# Side-chain swaps in a minibinder against a Helicobacter HicA toxin

A phenylalanine lies on a strand of the target, a Helicobacter HicA family toxin from a type II toxin-antitoxin system. Around it are an isoleucine, a lysine and, farther along the site, a glycine-rich loop. A 73-residue minibinder is modelled against this surface through its first and fifth helices.

Target sequence: MNPEKATNCKEIRKILKEALHDNKDLNLYLESGGKHAKLIGRGYFLTIPSSPSDRKSVKNFEKELTEFIKKLRENRIVHEAHG

Starting binder: SPRERREEARRADDGRFMATQMKRDPRIAEGLGISPAEVDRALESDARKAAFSLMMERLGLVPRFLKLLRAAQ

Structure prediction before any mutation:
Amino acid sequence: MNPEKATNCKEIRKILKEALHDNKDLNLYLESGGKHAKLIGRGYFLTIPSSPSDRKSVKNFEKELTEFIKKLRENRIVHEAHG
Amino acid sequence: SPRERREEARRADDGRFMATQMKRDPRIAEGLGISPAEVDRALESDARKAAFSLMMERLGLVPRFLKLLRAAQ
């Protein structure tokens, strides 16, 4: 599945393409799963907005994606309880 | 609370994703020790989808689910 099929939002597609290109070592891929596509990484997945109608939703996704990538890179180093 | 409702909706979406994939390929649920009846029950309501997602996280099954999902493709 490619970013064009995961979302109708051009800005989200650009963000996804850059993340996939910049993080090839994480072996990320997109999968359909009913209503919303998922970005799948090692042991975690992130929901992709299909048709975000406002500009804040794109910013929120960008933040969530950054945190998702950080979690994947830190997963095997530190186990922290988040409360 | 609005925060709790948002969290529950997110859990339900995650549960729907996982249970739907298990409906599509029963070998995934089999590899996790999850019966077809449990998968069908998970899809009956948003509350059950959210509970299914939480169970998957609490039992540490999400990484194994994702490995089985990738292998099925």

Every structure and verdict here comes from prediction, and none from measurement. Each candidate makes one or more swaps in the template, meaning the best binder so far, and is judged against it.

1. What does F17K+R24S+P63L do to the starting binder? It is computed to be strongly unfavorable. In the template, Phe17 on helix 1 rests against the target's Glu31, Ser32, Gly33, Lys38, Ile40 and Phe45. Binder Arg24 grazes target Ser32, and Pro63 on helix 5 meets target Gly43. The candidate cannot be placed reliably. Trading an aromatic ring for a positive charge beside target Lys38 is a plausible cause, though the three swaps cannot be separated.

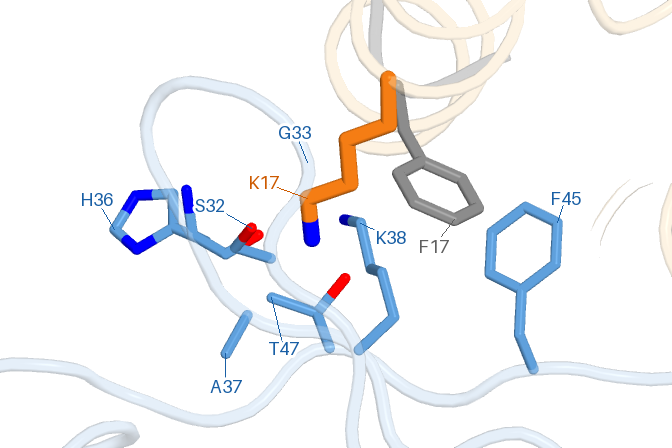
F17K laid onto the template's pose near target Lys38 and Phe45, with the old side chain gray, the new one orange and target residues blue. These views use one predicted model apiece and draw its polar contacts as dashes; only those that persist from model to model count as bonds in the text.

2. How does R16D fare alone? This helix 1 swap is computed to be very unfavorable. Binder Arg16 lies against target Lys35, bringing like charges together, so an aspartate might seem a natural partner. Yet the model finds no dependable binding arrangement, and the template's contacts do not explain why.

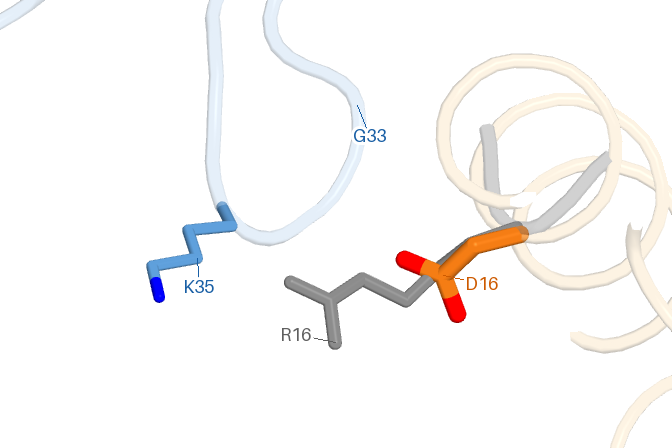
R16D overlaid on the template's pose, beside target Gly33 and Lys35.

3. What follows from P63E, in helix 5? The result is computed to be sharply unfavorable. Binder Pro63 sits against target Gly43, and with glutamate there the docking becomes uncertain. A glycine offers mostly backbone, so a compact, uncharged ring may fit it better than a long side chain whose charge needs water.

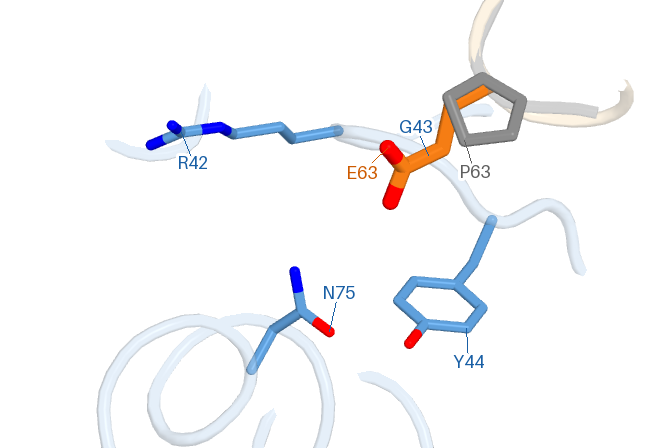
P63E overlaid on the template's pose, near target Arg42, Gly43 and Tyr44.

4. How does K67D, in the same helix, compare? It is computed to be favorable and joins the template. Neither lysine nor aspartate at binder position 67 keeps a steady contact with the target, so no direct interaction accounts for the gain. Reversing the charge might help at longer range, since the site carries several lysines, but that is conjecture.

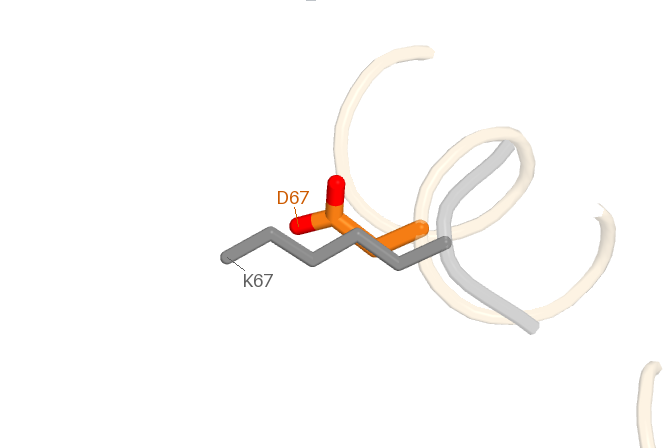
K67D, with no target residue close enough to be drawn.

5. What is the effect of D13A+P63Q+Q73H? The combination is computed to be heavily unfavorable. In the template, Asp13 on helix 1 forms a salt bridge with target Lys38, hydrogen-bonds to the backbone of target Lys35 and touches target His36. Alanine has no side-chain group for either polar bond. The binder also gives up its proline against target Gly43, while its loop residue Gln73 only brushes target Tyr29 and Glu31. No trustworthy complex emerges, and either of the first two swaps could be responsible.

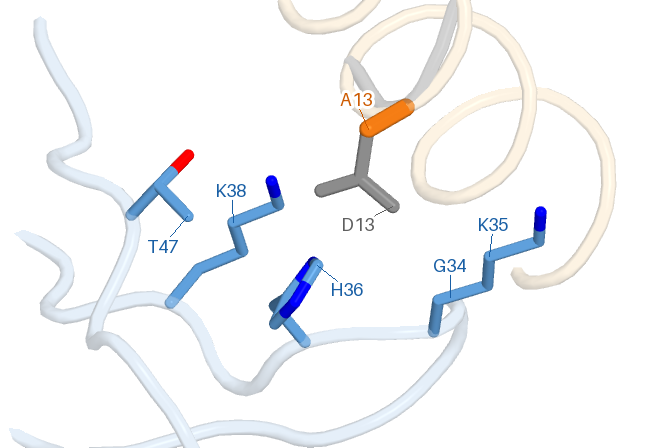
D13A laid onto the template's pose, near target Lys35, His36 and Lys38.

6. Where does F17M+L66V+L69I stand? It is computed to be unfavorable by a wide margin. Binder Phe17 and Leu66 converge from different helices on target Ile40 and Phe45, with Leu66 also covering target Gly43 and Tyr44. Binder Leu69 just reaches target Tyr29 and Glu31. All the replacements are hydrophobic, yet the candidate's placement is unreliable, suggesting that shape and reach matter at one or more of these positions.

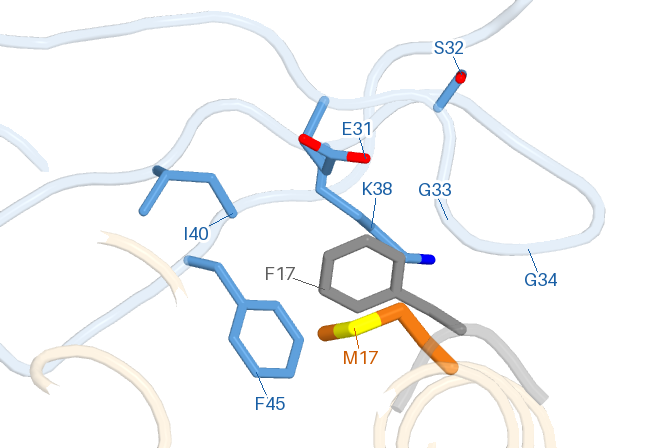
F17M among target Glu31, Lys38, Ile40 and Phe45.

7. What happens with D13L alone? The swap is computed to be strongly unfavorable. Leucine branches much as aspartate does, but its side chain can neither pair with target Lys38 nor hydrogen-bond to the backbone of target Lys35. The model no longer settles on a docking. This single swap shows that binder position 13 matters in its own right, probably through its carboxylate.

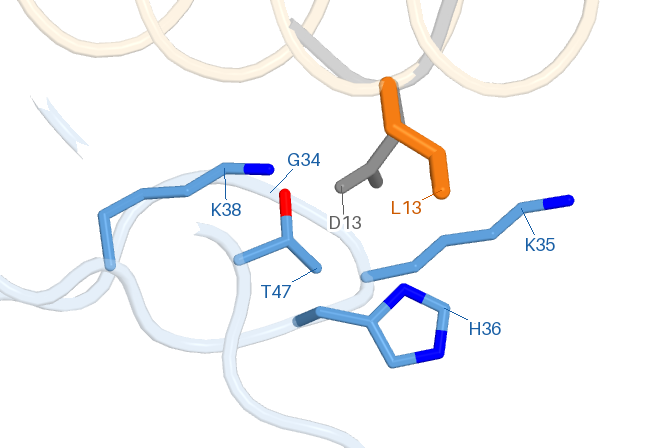
D13L superimposed on the template's pose, near target Lys35, His36 and Lys38.

8. How does helix 1 respond to Q21I? The change is computed to be favorable and is carried forward. Binder Gln21 hydrogen-bonds to the backbone of target Ser32, whereas Ile21 only skims target Glu31 and Ser32. That backbone still has a partner, however, because binder Arg24 now bonds to it. The gain may come from this handover, a reminder to check a swap's neighbors as well as the swapped residue.

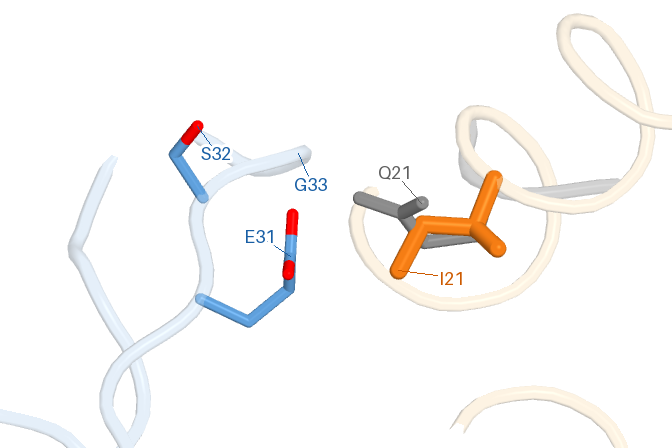
Q21I beside target Glu31, Ser32 and Gly33.

9. What comes of F17V+M18K+R70H? This candidate is computed to be very unfavorable. The template's Phe17 and Met18 both lean on target Phe45, while its Arg70 on helix 5 bonds to the backbone of target Asn27 and lies along target Tyr29. The new contacts cannot be read with confidence. A smaller side chain and a new charge probably cover the target's ring poorly, and histidine may lack arginine's reach, but no swap can be singled out.

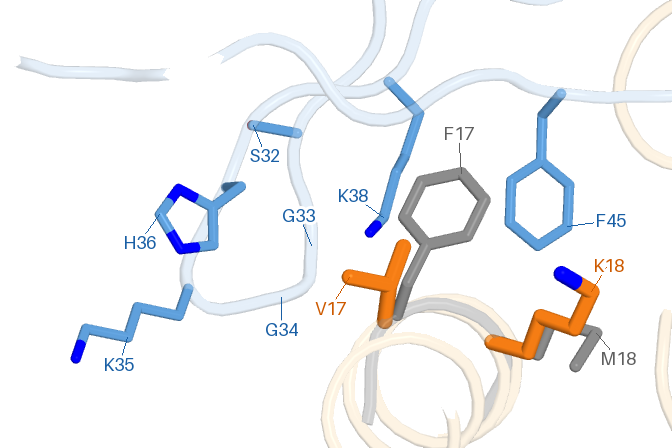
F17V and M18K laid onto the template's pose, near target Gly33, Lys38 and Phe45.

10. What difference does F17Y make? It is computed to be sharply unfavorable. Tyrosine keeps the ring of binder Phe17 and adds only a hydroxyl, yet the predicted complex becomes doubtful. The original ring is closely surrounded by target Glu31, Lys38, Ile40, Phe45 and the glycine-rich loop, so the hydroxyl may find neither room nor a bonding partner.

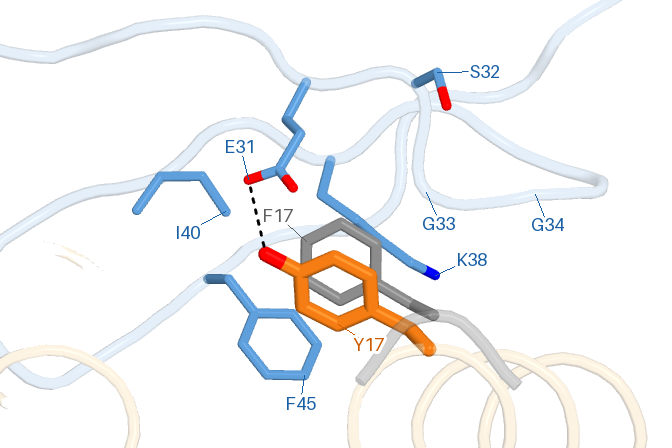
F17Y among target Glu31, Lys38, Ile40 and Phe45.

11. How does R10Q+D14N+R16D, all in helix 1, turn out? The set is computed to be favorable, and all three swaps enter the template. Binder position 10 exchanges a salt bridge with target Glu64 for a hydrogen bond to target Thr47. Position 14 gives up its salt bridge with target Lys38 but stays against target Phase45. Position 16, where arginine now rests on target Gly34, instead bonds through aspartate to the backbone of target Lys35. Binder Thr20, Ile21 and Leu69 gain contacts with target Gly34, Gly33 and Glu31, respectively, while binder Phe17 leaves target Ser32. A closer fit along the loop may outweigh the lost salt bridges. R16D alone fares badly in candidate 2, so its effect appears to depend on the surrounding sequence.

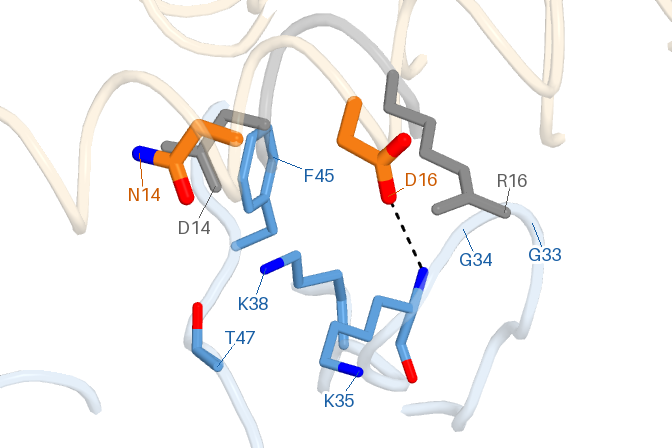
D14N and R16D near target Lys35, Lys38, Phe45 and Thr47.

12. What does F17M do by itself in this template? The outcome is computed to be heavily unfavorable. Binder Phe17 spans target Glu31, Lys38, Ile40 and Phe45, and methionine yields no convincing arrangement. A flexible chain presumably cannot reproduce the broad, rigid face of the ring. Unlike candidate 6, this one ties the loss to position 17 alone.

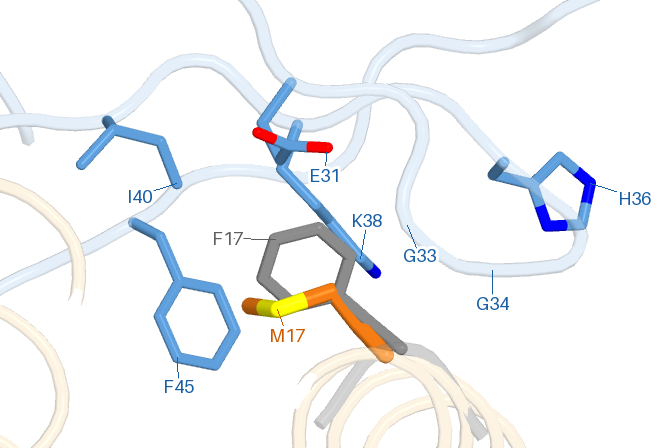
F17M beside target Glu31, Lys38, Ile40 and Phe45.

13. How does F17E+R24Y+R70N compare? It is computed to be unfavorable by a large margin. The template's Arg24 now forms a salt bridge with target Glu31 alongside its bond to target Ser32, and tyrosine cannot supply that charge. Glutamate puts an acid in the ring's largely nonpolar seat, and asparagine may be too short to replace binder Arg70 at target Asn27 and Tyr29. The docking is unresolved, and any of these could contribute.

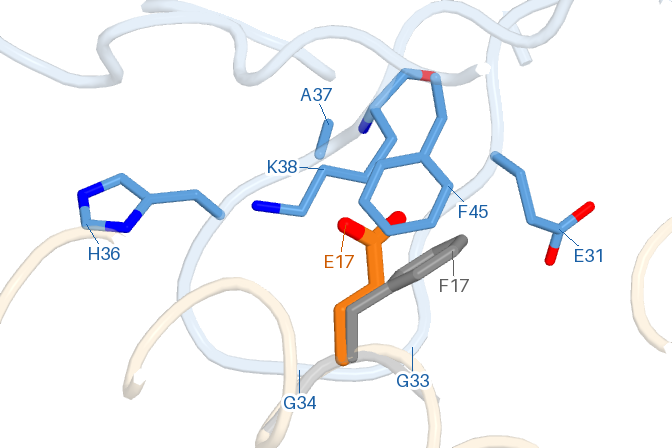
F17E overlaid on the template's pose, near target Glu31, Lys38 and Phe45.

14. What about L69F+R70M+Q73I, near the binder's C-terminus? This is computed to be unfavorable. Nonpolar contact spreads: binder Phe69 adds target Tyr29 and Ile40 to its predecessor's contact with Glu31, Met70 lies on the same tyrosine and isoleucine, and Ile73 settles on the tyrosine. However, binder Arg70's bond to the backbone of target Asn27 disappears, as do the bonds from binder Thr20 and Arg24 to target Gly33 and Ser32. Binder Ile21 also leaves Gly33. The added packing apparently does not repay the lost backbone bonds.

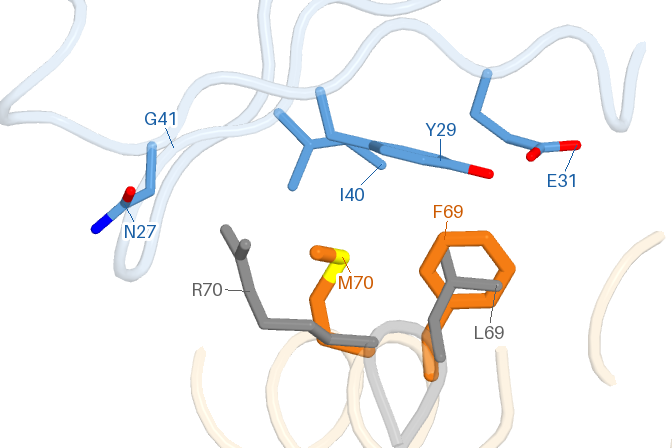
R70M and L69F near target Asn27, Tyr29, Glu31 and Ile40.

15. What results from F17Q+T20Y+R24H? The trio is computed to be strongly unfavorable. In the template, Thr20 fits against target Gly33 and Gly34 and bonds to the backbone of the former. Tyrosine may be too bulky there, histidine is unlikely to keep binder Arg24's salt bridge, and glutamine removes the ring at position 17. The model cannot place this candidate securely, and losing the ring might be enough to explain that.

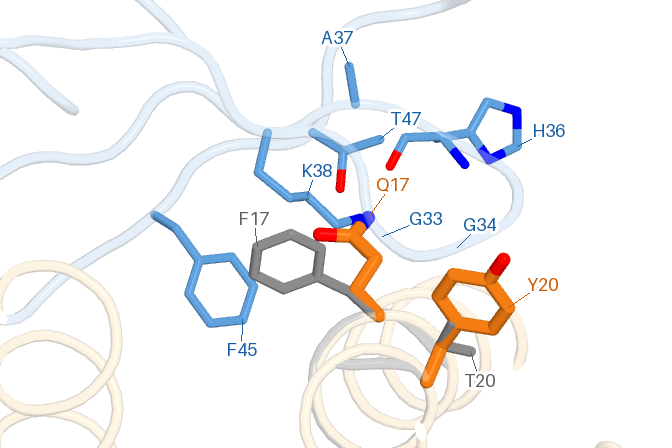
F17Q and T20Y laid onto the template's pose, near target Gly33, Gly34, Lys38 and Phe45.

16. Where does N14K+F17V+L69H land? It is computed to be very unfavorable. The swaps alter binder Asn14 on target Phe45, binder Leu69 on target Glu31, and the ring that touches both target residues. No reliable geometry remains. The new lysine could repel target Lys38, but with Phe17 also gone, little can be concluded about positions 14 and 69.

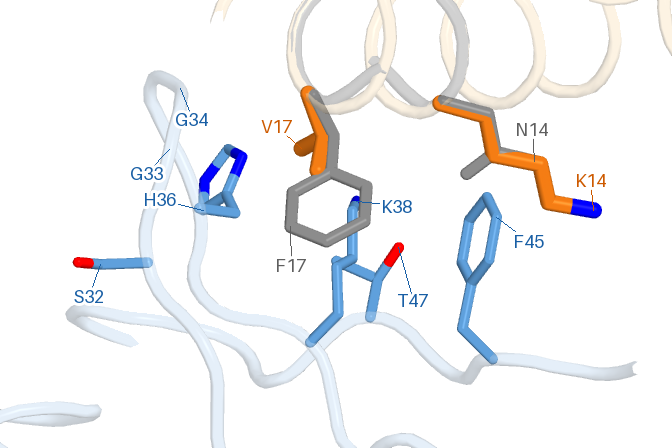
F17V and N14K superimposed on the template's pose, near target Lys38, Phe45 and Thr47.

17. How does N14H+D16L+L69V fare? The candidate is computed to be unfavorable. Binder His14 still meets target Phe45, but Leu16 merely rests on target Gly34 and Lys35, without aspartate's backbone bond, and the shorter Val69 hardly reaches target Tyr29 and Glu31. Binder Gln10 and Thr20 lose their bonds to target Thr47 and Gly33, and binder Asp13 no longer presses on target His36. As in candidate 14, a thinner hydrogen-bond network is the likely cost.

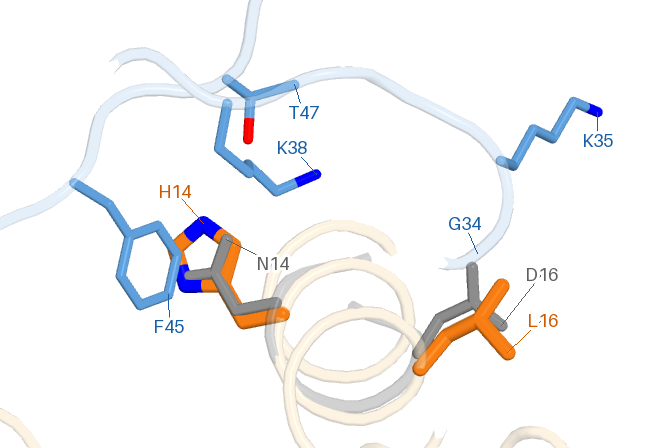
N14H and D16L near target Gly34, Lys35 and Phe45.

18. What does A9E+T20S+R64K change? It is computed to be about neutral, so the template stays. Binder positions 9 and 64 have no lasting target contact before or after. Binder Ser20 keeps threonine's hydroxyl and the bond to the backbone of target Gly33, though it loses touch with target Gly34, while binder Phe17 regains target Ser32. This suggests that the hydroxyl matters more than the methyl at position 20.

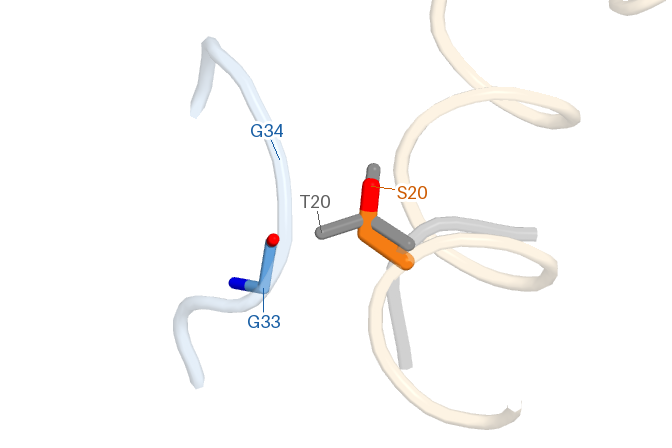
T20S beside target Gly33 and Gly34.

The best design overall is candidate 11, which carries R10Q+D14N+R16D+Q21I+K67D relative to the start. It is computed to be far more favorable than the starting binder, and its interface is predicted with confidence.

Final binder: SPRERREEAQRADNGDFMATIMKRDPRIAEGLGISPAEVDRALESDARKAAFSLMMERLGLVPRFLDLLRAAQ

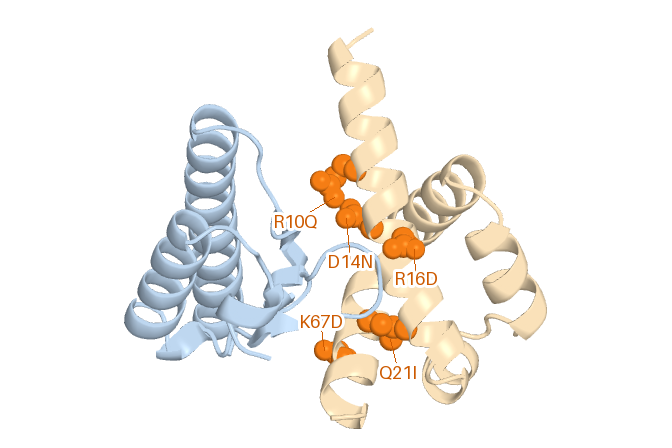
The whole final complex, with the target pale blue, the binder pale orange and the side chains that differ from the start as orange spheres.

The predictions favor a closely fitted nonpolar center. Phenylalanine at binder position 17 covers target Glu31, Lys38, Ile40 and Phe45, and every candidate that replaces it does much worse, even with tyrosine or methionine as the only swap. Binder Asn14, Met18, Val62 and Leu66 complete the cover over target Phe45, with Pro63 against target Gly43 and Leu69 against target Glu31.

Around that center, they favor polar side chains that engage the target's loops and backbone. The clearest case is binder Asp13, paired with target Lys38 and His36. Binder Asp16, Thr20 (or serine), Arg24 and Arg70 bond to the target backbone at Lys35, Gly33, Ser32 and Asn27, respectively, and binder Gln10 reaches target Thr47, although support for these comes from combined swaps. Isoleucine at binder position 21 and aspartate at 67 each help alone, perhaps indirectly. The predictions argue against replacing Phe17, making position 13 nonpolar, putting glutamate at 63, or trading hydrogen bonds at the rim for extra hydrophobic contact.